# Fitting an antibody to a lactococcin 972 family bacteriocin

The starting design is an antibody Fv that sits with its heavy CDR-H3 loop across the aromatic strands of the target, a lactococcin 972 family bacteriocin from Lactobacillus (possibly one domain of it). Every structure and outcome here is computed, and no binding has been measured.

Target: MAATVYAQGGTWDYGVGNTYVWSYYSHNGRTHSASVKGNYSTSSGWTRPGVTARDSATKAWMGNQSSYNVK

Starting design: VH: EVQLVQSGAEVKKPGSSVKVSCKASGYTFTDYNINWVRQAPGQGLEWMGEITLLNGDTFYAQKFQGRVTITADKSTSTAYMELSSLRSEDTAVYYCARDLFKRTPPRLFAYWGQGTTVTVSS VL: DIQMTQSPSSLSASVGDRVTITCRISENAGERLAWYQQKPGKAPKLLIYAASLLADGVPSRFSGSGSGTDFTLTISSLQPEDFATYYCQHDYTATVTFGQGTKLEIK

Computed backbone of the complex, before any changes:
Amino acid sequence: MAATVYAQGGTWDYGVGNTYVWSYYSHNGRTHSASVKGNYSTSSGWTRPGVTARDSATKAWMGNQSSYNVK
Amino acid sequence: EVQLVQSGAEVKKPGSSVKVSCKASGYTFTDYNINWVRQAPGQGLEWMGEITLLNGDTFYAQKFQGRVTITADKSTSTAYMELSSLRSEDTAVYYCARDLFKRTPPRLFAYWGQGTTVTVSS
Amino acid sequence: DIQMTQSPSSLSASVGDRVTITCRISENAGERLAWYQQKPGKAPKLLIYAASLLADGVPSRFSGSGSGTDFTLTISSLQPEDFATYYCQHDYTATVTFGQGTKLEIK
Repeated sequence: MAATVYAQGGTWDYGVGNTYVWSYYSHNGRTHSASVKGNYSTSSGWTRPGVTARDSATKAWMGNQSSYNVK
Repeated sequence: EVQLVQSGAEVKKPGSSVKVSCKASGYTFTDYNINWVRQAPGQGLEWMGEITLLNGDTFYAQKFQGRVTITADKSTSTAYMELSSLRSEDTAVYYCARDLFKRTPPRLFAYWGQGTTVTVSS
Repeated sequence: DIQMTQSPSSLSASVGDRVTITCRISENAGERLAWYQQKPGKAPKLLIYAASLLADGVPSRFSGSGSGTDFTLTISSLQPEDFATYYCQHDYTATVTFGQGTKLEIK
């Protein structure tokens, strides 16, 4: 399951495939981040405008989550 | 069959630019990202950057920011990497590579071009 | 910047040997670690992704393990075609980093 949406002025591409849960978020004007929870939780950290924040983890059998944040 | 066919070897002078092409076939070009990786003689692999074909976004390694431009022509299924202000340490084999998975999974280079040797000498 | 260090930098081994190559990463990578094989004059070949998953067509004698900062590639019984250079690779945020490589030579 994958989606691309416009959110808070940026582009958010996220999903769960056969192996990974991912969250990719870009914003041209604001500092931002992408995070996931799969077999473990991880984050891209704060990413400067104009650079896509990219994050992924190996997927869990259930309870996978993708998120983004904007400062 | 997925294939990435690169342009031929180049000999360049310091200060000039090189543009390497990578023609893709055997898949829907816009479904996957293209990355560029180089390897200097006797050295390891060095990632240069990526273009996402879905929306055209580019990402460059900090070392190459300002000198590298990655583009694509969807009508010919061809990606390009241009490196400017060449120096002798830019002598390397340059590879294009396609990701294993569609869209935006982690970068995993499952398919590679044959490599393009660029020699920078005075 | 992420530092990735492979050990050893080179080794000599005989056909049939069990070989272990390690990759240490300066930050927690979870399981986002791949291994590539490269023979002279050829492009790299993806072997392992997600720390332990074999890419299509890769012989079962190859295996990967680890999470966090320490990862290993193991060849259970070395074959003549396995003499090559091996690279680990991690992708973090907007960057890709490779280890410096481990050259595996025939004894």

Numbering runs sequentially along each chain. Binder residues are marked heavy or light, and all others belong to the target.

CDR-H3 covers Tyr20, Trp22 and Tyr24. Around it, heavy Glu50 pairs with Arg54, heavy Arg103 with Asp13, and light Arg32 with Asp55. Each round mutates the working design, the best so far, and is judged against it.

## CDR-H3 and the neighbouring light loops

Round 1. Light Glu31 hydrogen-bonds to Thr58 and light Tyr92 grazes Ser43, while heavy Phe109 and light Ala94 have no steady target contact. Does heavy F109M + light E31D + light Y92K + light A94N make a better binder?

Result: No, the prediction is for a worse one. The variant cannot be placed reliably on the target, and no single mutation can be blamed.

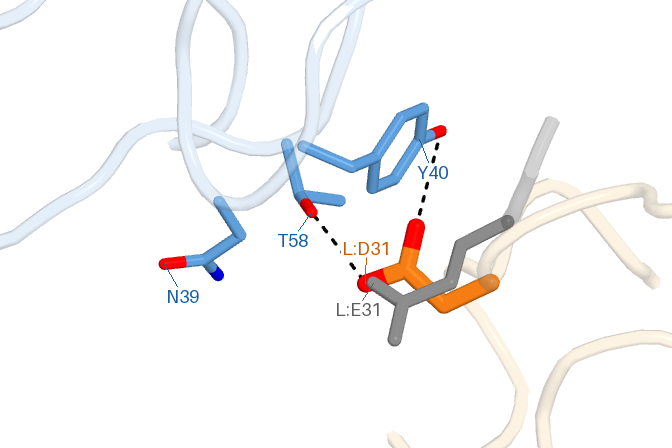
Light E31D near target Asn39, Tyr40 and Thr58, with the old side chain gray, the new one orange and target residues blue. These views use one predicted model apiece and draw its polar contacts as dashes; the discussion ignores those that don't recur across predictions.

Round 2. Heavy Phe101 rests on Tyr20. Heavy Thr104 lies against Trp22 and Tyr24, hydrogen-bonding to the first and, through its backbone, to the second. After heavy F101H + heavy T104D, how well does the antibody bind?

Result: Probably less well than before. Its position becomes uncertain. Both replacements are more polar, and burying an aspartate among aromatic rings may be costly.

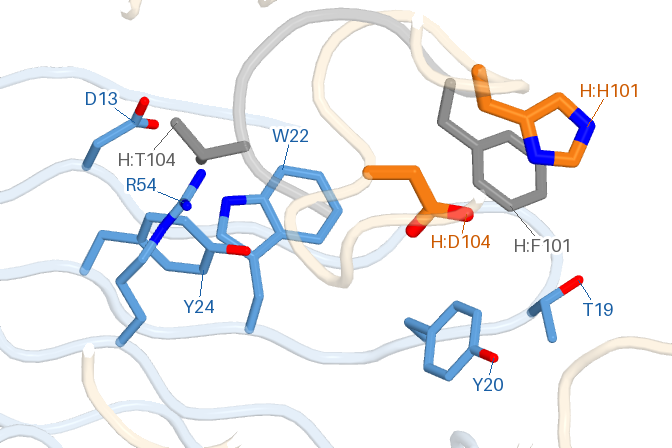
Heavy T104D + heavy F101H near target Tyr20, Trp22 and Tyr24, with the variant laid onto the earlier design's pose.

Round 3. Heavy Arg103 forms a salt bridge with Asp13, next to heavy Thr104 and its contacts with Trp22 and Tyr24. Would heavy R103Y + heavy T104A make the binder better?

Result: Probably not; it looks far worse. No dependable arrangement emerges. A charge and a hydroxyl disappear together, but this round cannot show that either is essential.

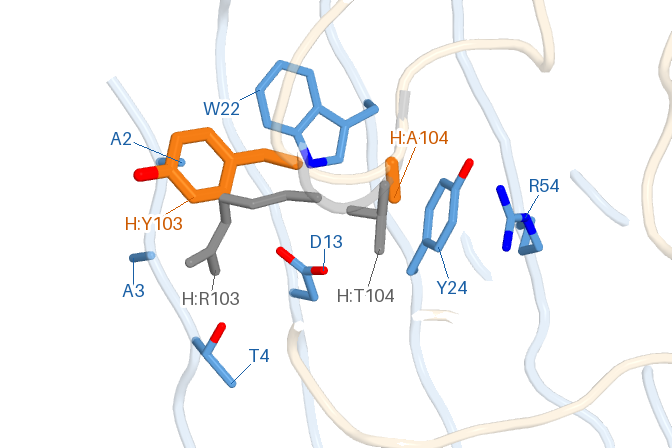
Heavy T104A + heavy R103Y near target Asp13, Trp22 and Tyr24.

Round 4. Heavy Pro105 brushes Tyr24 and Arg54, and heavy Leu108 leans on Tyr20. Is binding diminished in the heavy P105K + heavy L108W variant?

Result: Yes, predicted binding is greatly diminished. The modelled complex is unreliable. Lysine may loosen the loop and bring positive charge near Arg54, or tryptophan may crowd Tyr20.

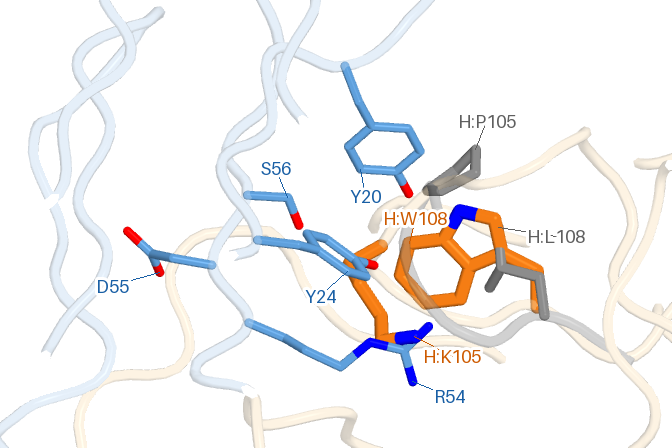
Heavy P105K + heavy L108W near target Tyr20, Tyr24 and Arg54, with the variant laid onto the earlier design's pose.

Round 5. Heavy Thr104 engages Trp22 and Tyr24, whereas light Gly30 only skims Tyr40. Would heavy T104S + light G30R strengthen the grip?

Result: No, predicted binding stays roughly where it was. Heavy Ser104 still touches Trp22 and keeps the backbone bond to Tyr24, but loses the hydrogen bond to Trp22. Light Arg30 settles against Tyr40. The changes may offset each other, or both may matter little. The starting design remains the working design.

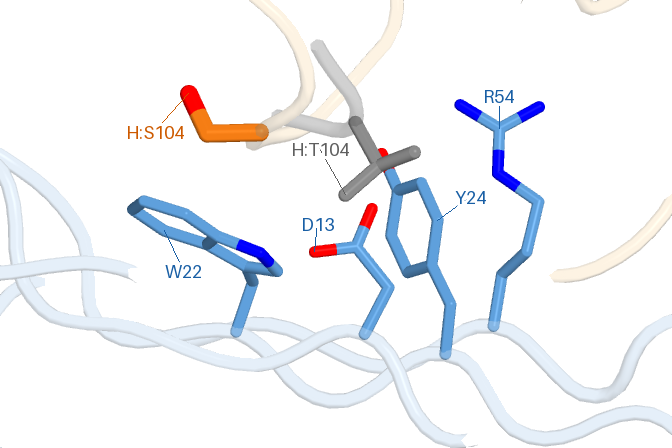
Heavy T104S near target Trp22 and Tyr24.

## The light chain's edge of the interface

Round 6. Light Gly30 and light Leu53 make only glancing contact, with Tyr40 and Thr19 respectively. Does light G30Q + light L53Q improve the binder?

Result: No, it is predicted to be worse. Its placement is doubtful, and such faint original contacts do not explain why.

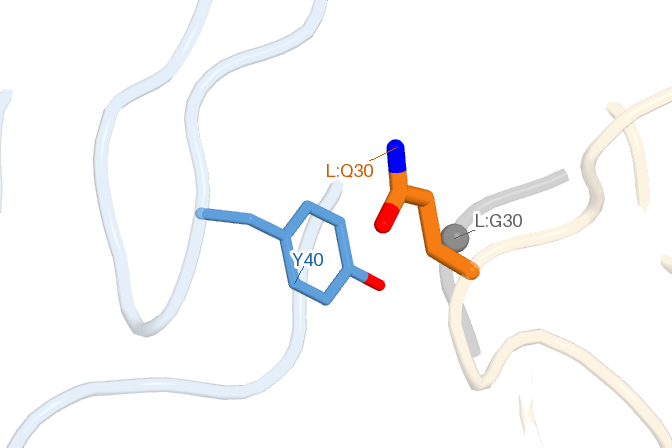
Light G30Q beside target Tyr40.

Round 7. Light Tyr92, in CDR-L3, just reaches Ser43. After light Y92K alone, how well does the antibody bind?

Result: Probably far less well than before. The antibody has no clear position on the target. So small a contact hardly accounts for this; the ring may instead support the surrounding binder loops.

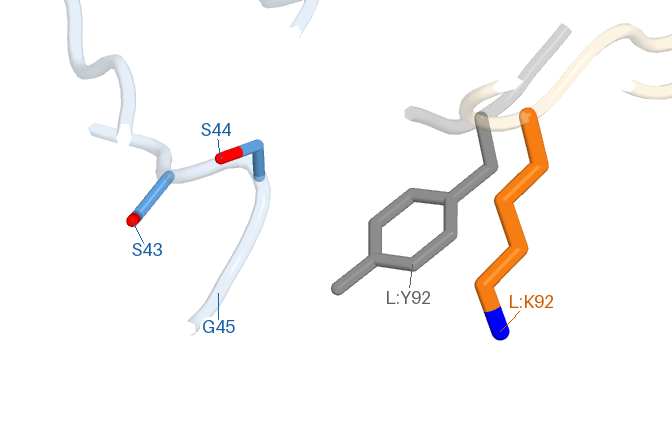
Light Y92K near target Ser43, Ser44 and Gly45.

Round 8. Light Glu31 lies against Thr58 and hydrogen-bonds to it. Would light E31N make the binder better?

Result: Probably not; it looks far worse. No trustworthy complex is found. Asparagine can still form hydrogen bonds, but it is shorter and neutral. The carboxylate may be what matters, since it is a stronger acceptor than an amide.

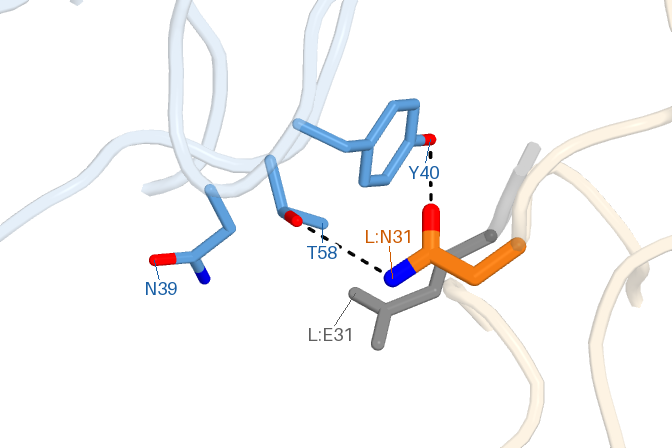
Light E31N near target Asn39, Tyr40 and Thr58.

Round 9. Light Ala29 grazes Tyr40, as light Tyr92 does Ser43. Is binding diminished with light A29G + light Y92W?

Result: Yes, it is predicted to fall sharply. The binding mode is unresolved. Keeping an aromatic ring at light 92 is not enough here, although tryptophan's bulk and glycine's flexibility are both possible causes.

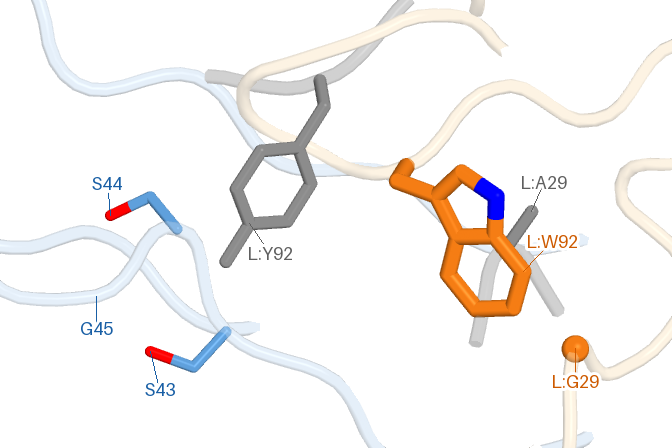
Light Y92W + light A29G near target Ser43, Ser44 and Gly45.

## Charged contacts and CDR-H2

Round 10. Heavy Phe59 sits against Val51, and heavy Pro106 against Tyr20 and Ser56. Heavy Arg103 pairs with Asp13, and light Arg32 with Asp55. Would heavy F59G + heavy R103K + heavy P106L + light R32G strengthen the grip?

Result: No, the predicted grip is much weaker. The partners find no convincing fit. The glycines remove a hydrophobic contact and a salt bridge while CDR-H3 loses a stiffening proline, so several losses may add up.

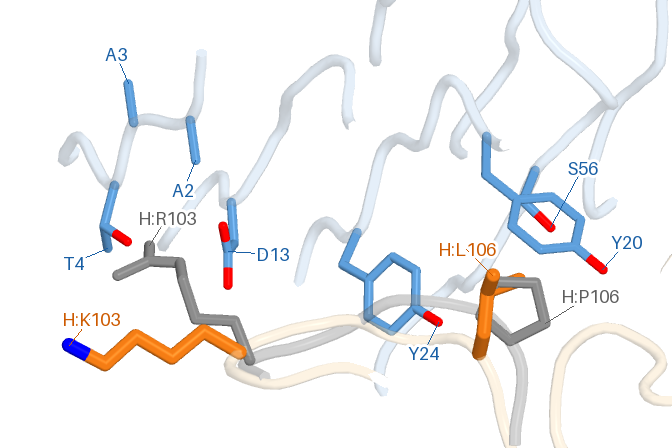
Heavy P106L + heavy R103K near target Asp13, Tyr20 and Ser56, with the variant laid onto the earlier design's pose.

Round 11. Light Arg32 bridges to Asp55, and light Tyr49, in the framework, brushes Thr19 and Tyr20. Does light R32S + light Y49S make a better binder?

Result: No, a far worse one is predicted. Again the orientation is uncertain. Serine can supply neither arginine's charge nor tyrosine's broad surface, and either loss could matter.

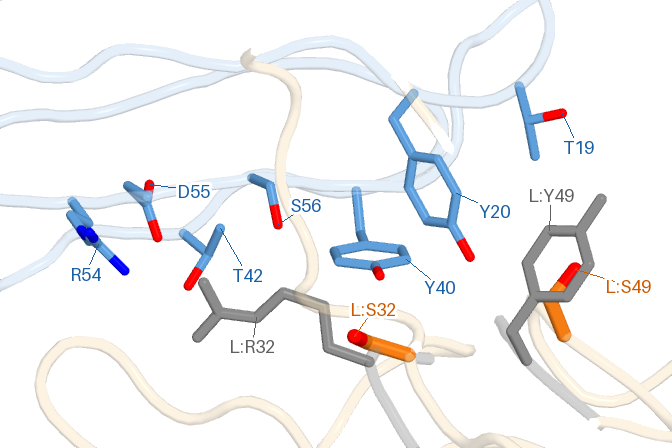
Light R32S + light Y49S near target Thr19, Tyr20 and Asp55.

Round 12. Heavy Leu54 and heavy Asn55, in CDR-H2, have no lasting target contact. Heavy Thr104 meets Trp22 and Tyr24, and light Glu31 meets Thr58. After heavy L54K + heavy N55Y + heavy T104G + light E31D, how well does the antibody bind?

Result: Probably better than before, and this becomes the working design. Heavy Lys54 forms a salt bridge with Asp13. Heavy Tyr55 hydrogen-bonds to Asp13 and lies against Tyr24 and Thr52. Heavy Gly104 keeps only the backbone bond to Tyr24, while light Asp31, still acidic, hydrogen-bonds to both Tyr40 and Thr58.

Elsewhere, heavy Pro106 and heavy Leu108 leave Tyr20, and light Arg32 loses Asp55. The new contacts plausibly outweigh these losses, but the four mutations share the credit.

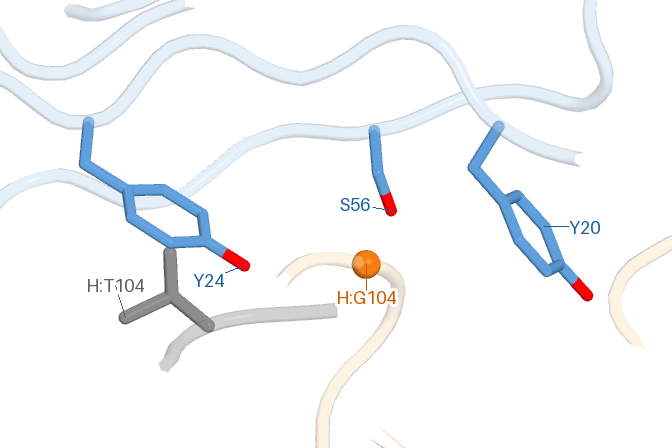
Heavy T104G near target Tyr20, Tyr24 and Ser56, with the old binder laid onto the new pose.

Round 13. Heavy Glu50 pairs with Arg54, while light Arg32 now only skims Tyr40 and Ser56. Would heavy E50Q + light R32N make the binder better?

Result: Probably not; it looks worse. The fit is no longer well defined. Glutamine cannot balance the charge of Arg54, which is a plausible cause, though the light mutation may also contribute.

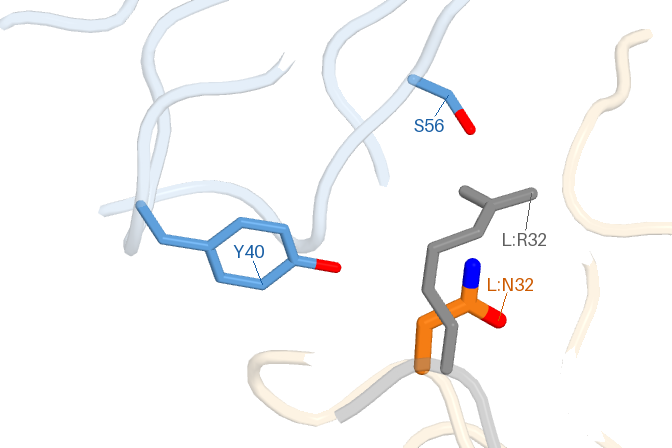
Light R32N near target Tyr40 and Ser56.

## Around the target's aromatic residues

Round 14. Light Gly30 has no steady target contact in the working design. Is binding diminished by light G30Y?

Result: No; predicted binding is greatly enhanced, and the mutation is kept. Light Tyr30 lies against Tyr40 and Thr42, and light Arg32 regains its salt bridge with Asp55. A broad, rigid ring probably covers this patch better than the flexible arginine and glutamine tried earlier alongside other mutations.

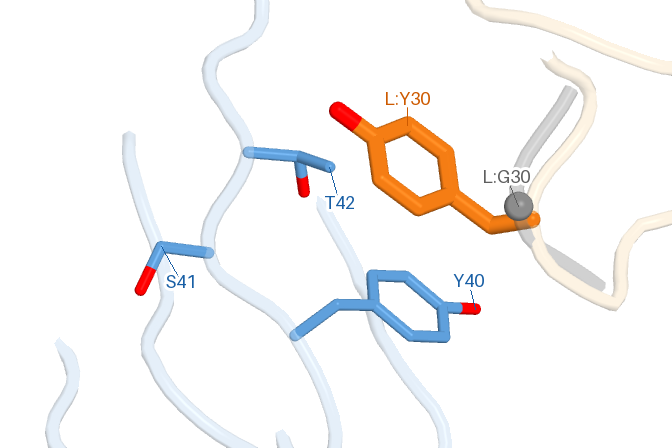
Light G30Y near target Tyr40, Ser41 and Thr42.

Round 15. Heavy Arg103 pairs with Asp13 and touches Trp22, while heavy Phe109 makes no regular target contact. Would heavy R103M + heavy F109M strengthen the grip?

Result: Yes, it strengthens predicted binding, and both mutations carry forward. Heavy Met103 gives up the salt bridge and nestles against Trp22 and Tyr24, and heavy Phe59 gains contact with Arg54. A flexible, nonpolar side chain may suit these rings, especially with CDR-H2 now reaching Asp13. Heavy Met109 has no steady target contact, but could act indirectly.

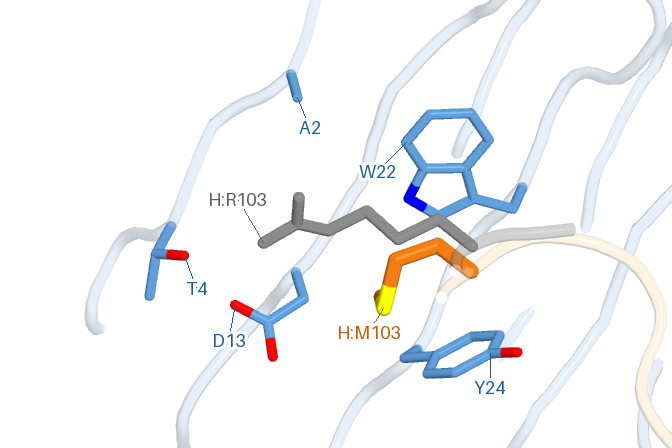
Heavy R103M near target Asp13, Trp22 and Tyr24.

Round 16. Heavy Phe101 rests on Tyr20, heavy Met103 on Trp22 and Tyr24, and heavy Pro106 on Arg54. Heavy Gly104 bonds to Tyr24 through its backbone. Does heavy F101L + heavy M103R + heavy G104P + heavy P106G make a better binder?

Result: No, the prediction is far worse, and the mutations are dropped. Heavy Leu101 still meets Tyr20. Heavy Arg103 restores the Asp13 bridge, touches Trp22 and makes a backbone bond to Tyr24. Heavy Pro104 contacts Tyr20 and Trp22 but loses its own bond to Tyr24, and heavy Gly106 loses contact. Heavy Phe59 also leaves Arg54, and light Arg32 leaves Thr42. Moving the proline may reshape the loop enough to disturb these other contacts.

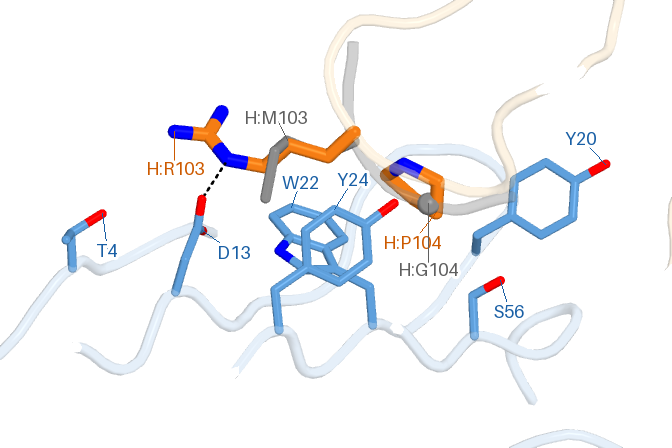
Heavy M103R + heavy G104P near target Asp13, Tyr20, Trp22 and Tyr24.

## What this target wants

The best design comes from round 15 and carries heavy L54K + heavy N55Y + heavy R103M + heavy T104G + heavy F109M + light G30Y + light E31D. It is predicted to bind far better than the start, with a confidently modelled interface.

Final design: VH: EVQLVQSGAEVKKPGSSVKVSCKASGYTFTDYNINWVRQAPGQGLEWMGEITLKYGDTFYAQKFQGRVTITADKSTSTAYMELSSLRSEDTAVYYCARDLFKMGPPRLMAYWGQGTTVTVSS VL: DIQMTQSPSSLSASVGDRVTITCRISENAYDRLAWYQQKPGKAPKLLIYAASLLADGVPSRFSGSGSGTDFTLTISSLQPEDFATYYCQHDYTATVTFGQGTKLEIK

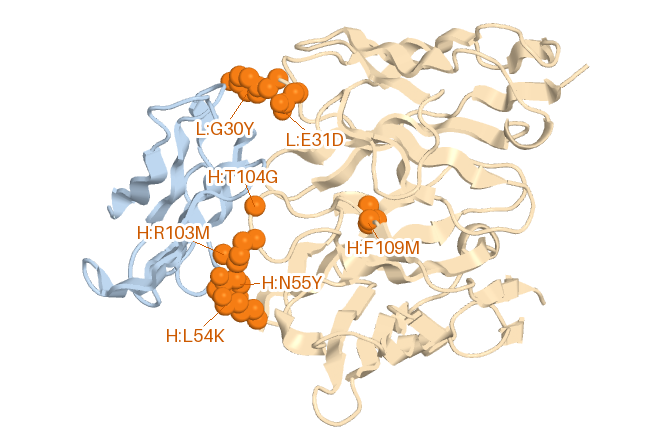
The whole final complex, with the target pale blue, the binder pale orange and side chains that differ from the start as orange spheres.

The predictions favor covering the target's aromatic residues with rings and nonpolar side chains. The clearest single gain is tyrosine at light 30, against Tyr40 and Thr42. Heavy Phe101, heavy Pro105 and light Tyr49 cover Tyr20, heavy Met103 covers Trp22 and Tyr24, and heavy Tyr55 reaches both Tyr24 and Asp13. At heavy 104, the backbone bond to Tyr24 appears more important than a side chain, and glycine serves.

They also favor matched polar partners: heavy Glu50 for Arg54, light Arg32 for Asp55, and an acid at light 31 for Tyr40 and Thr58. Heavy Asp57 hydrogen-bonds to Thr52, and heavy Phe59 covers Val51 and Arg54. Heavy Arg107 remains close to the like-charged Arg54, with no round testing its effect.

The predictions argue most directly against lysine at light 92 and asparagine at light 31. On the weaker evidence of combined mutations, they also discourage replacing light Arg32, neutralizing heavy Glu50, putting aspartate or proline at heavy 104, and removing the CDR-H3 prolines.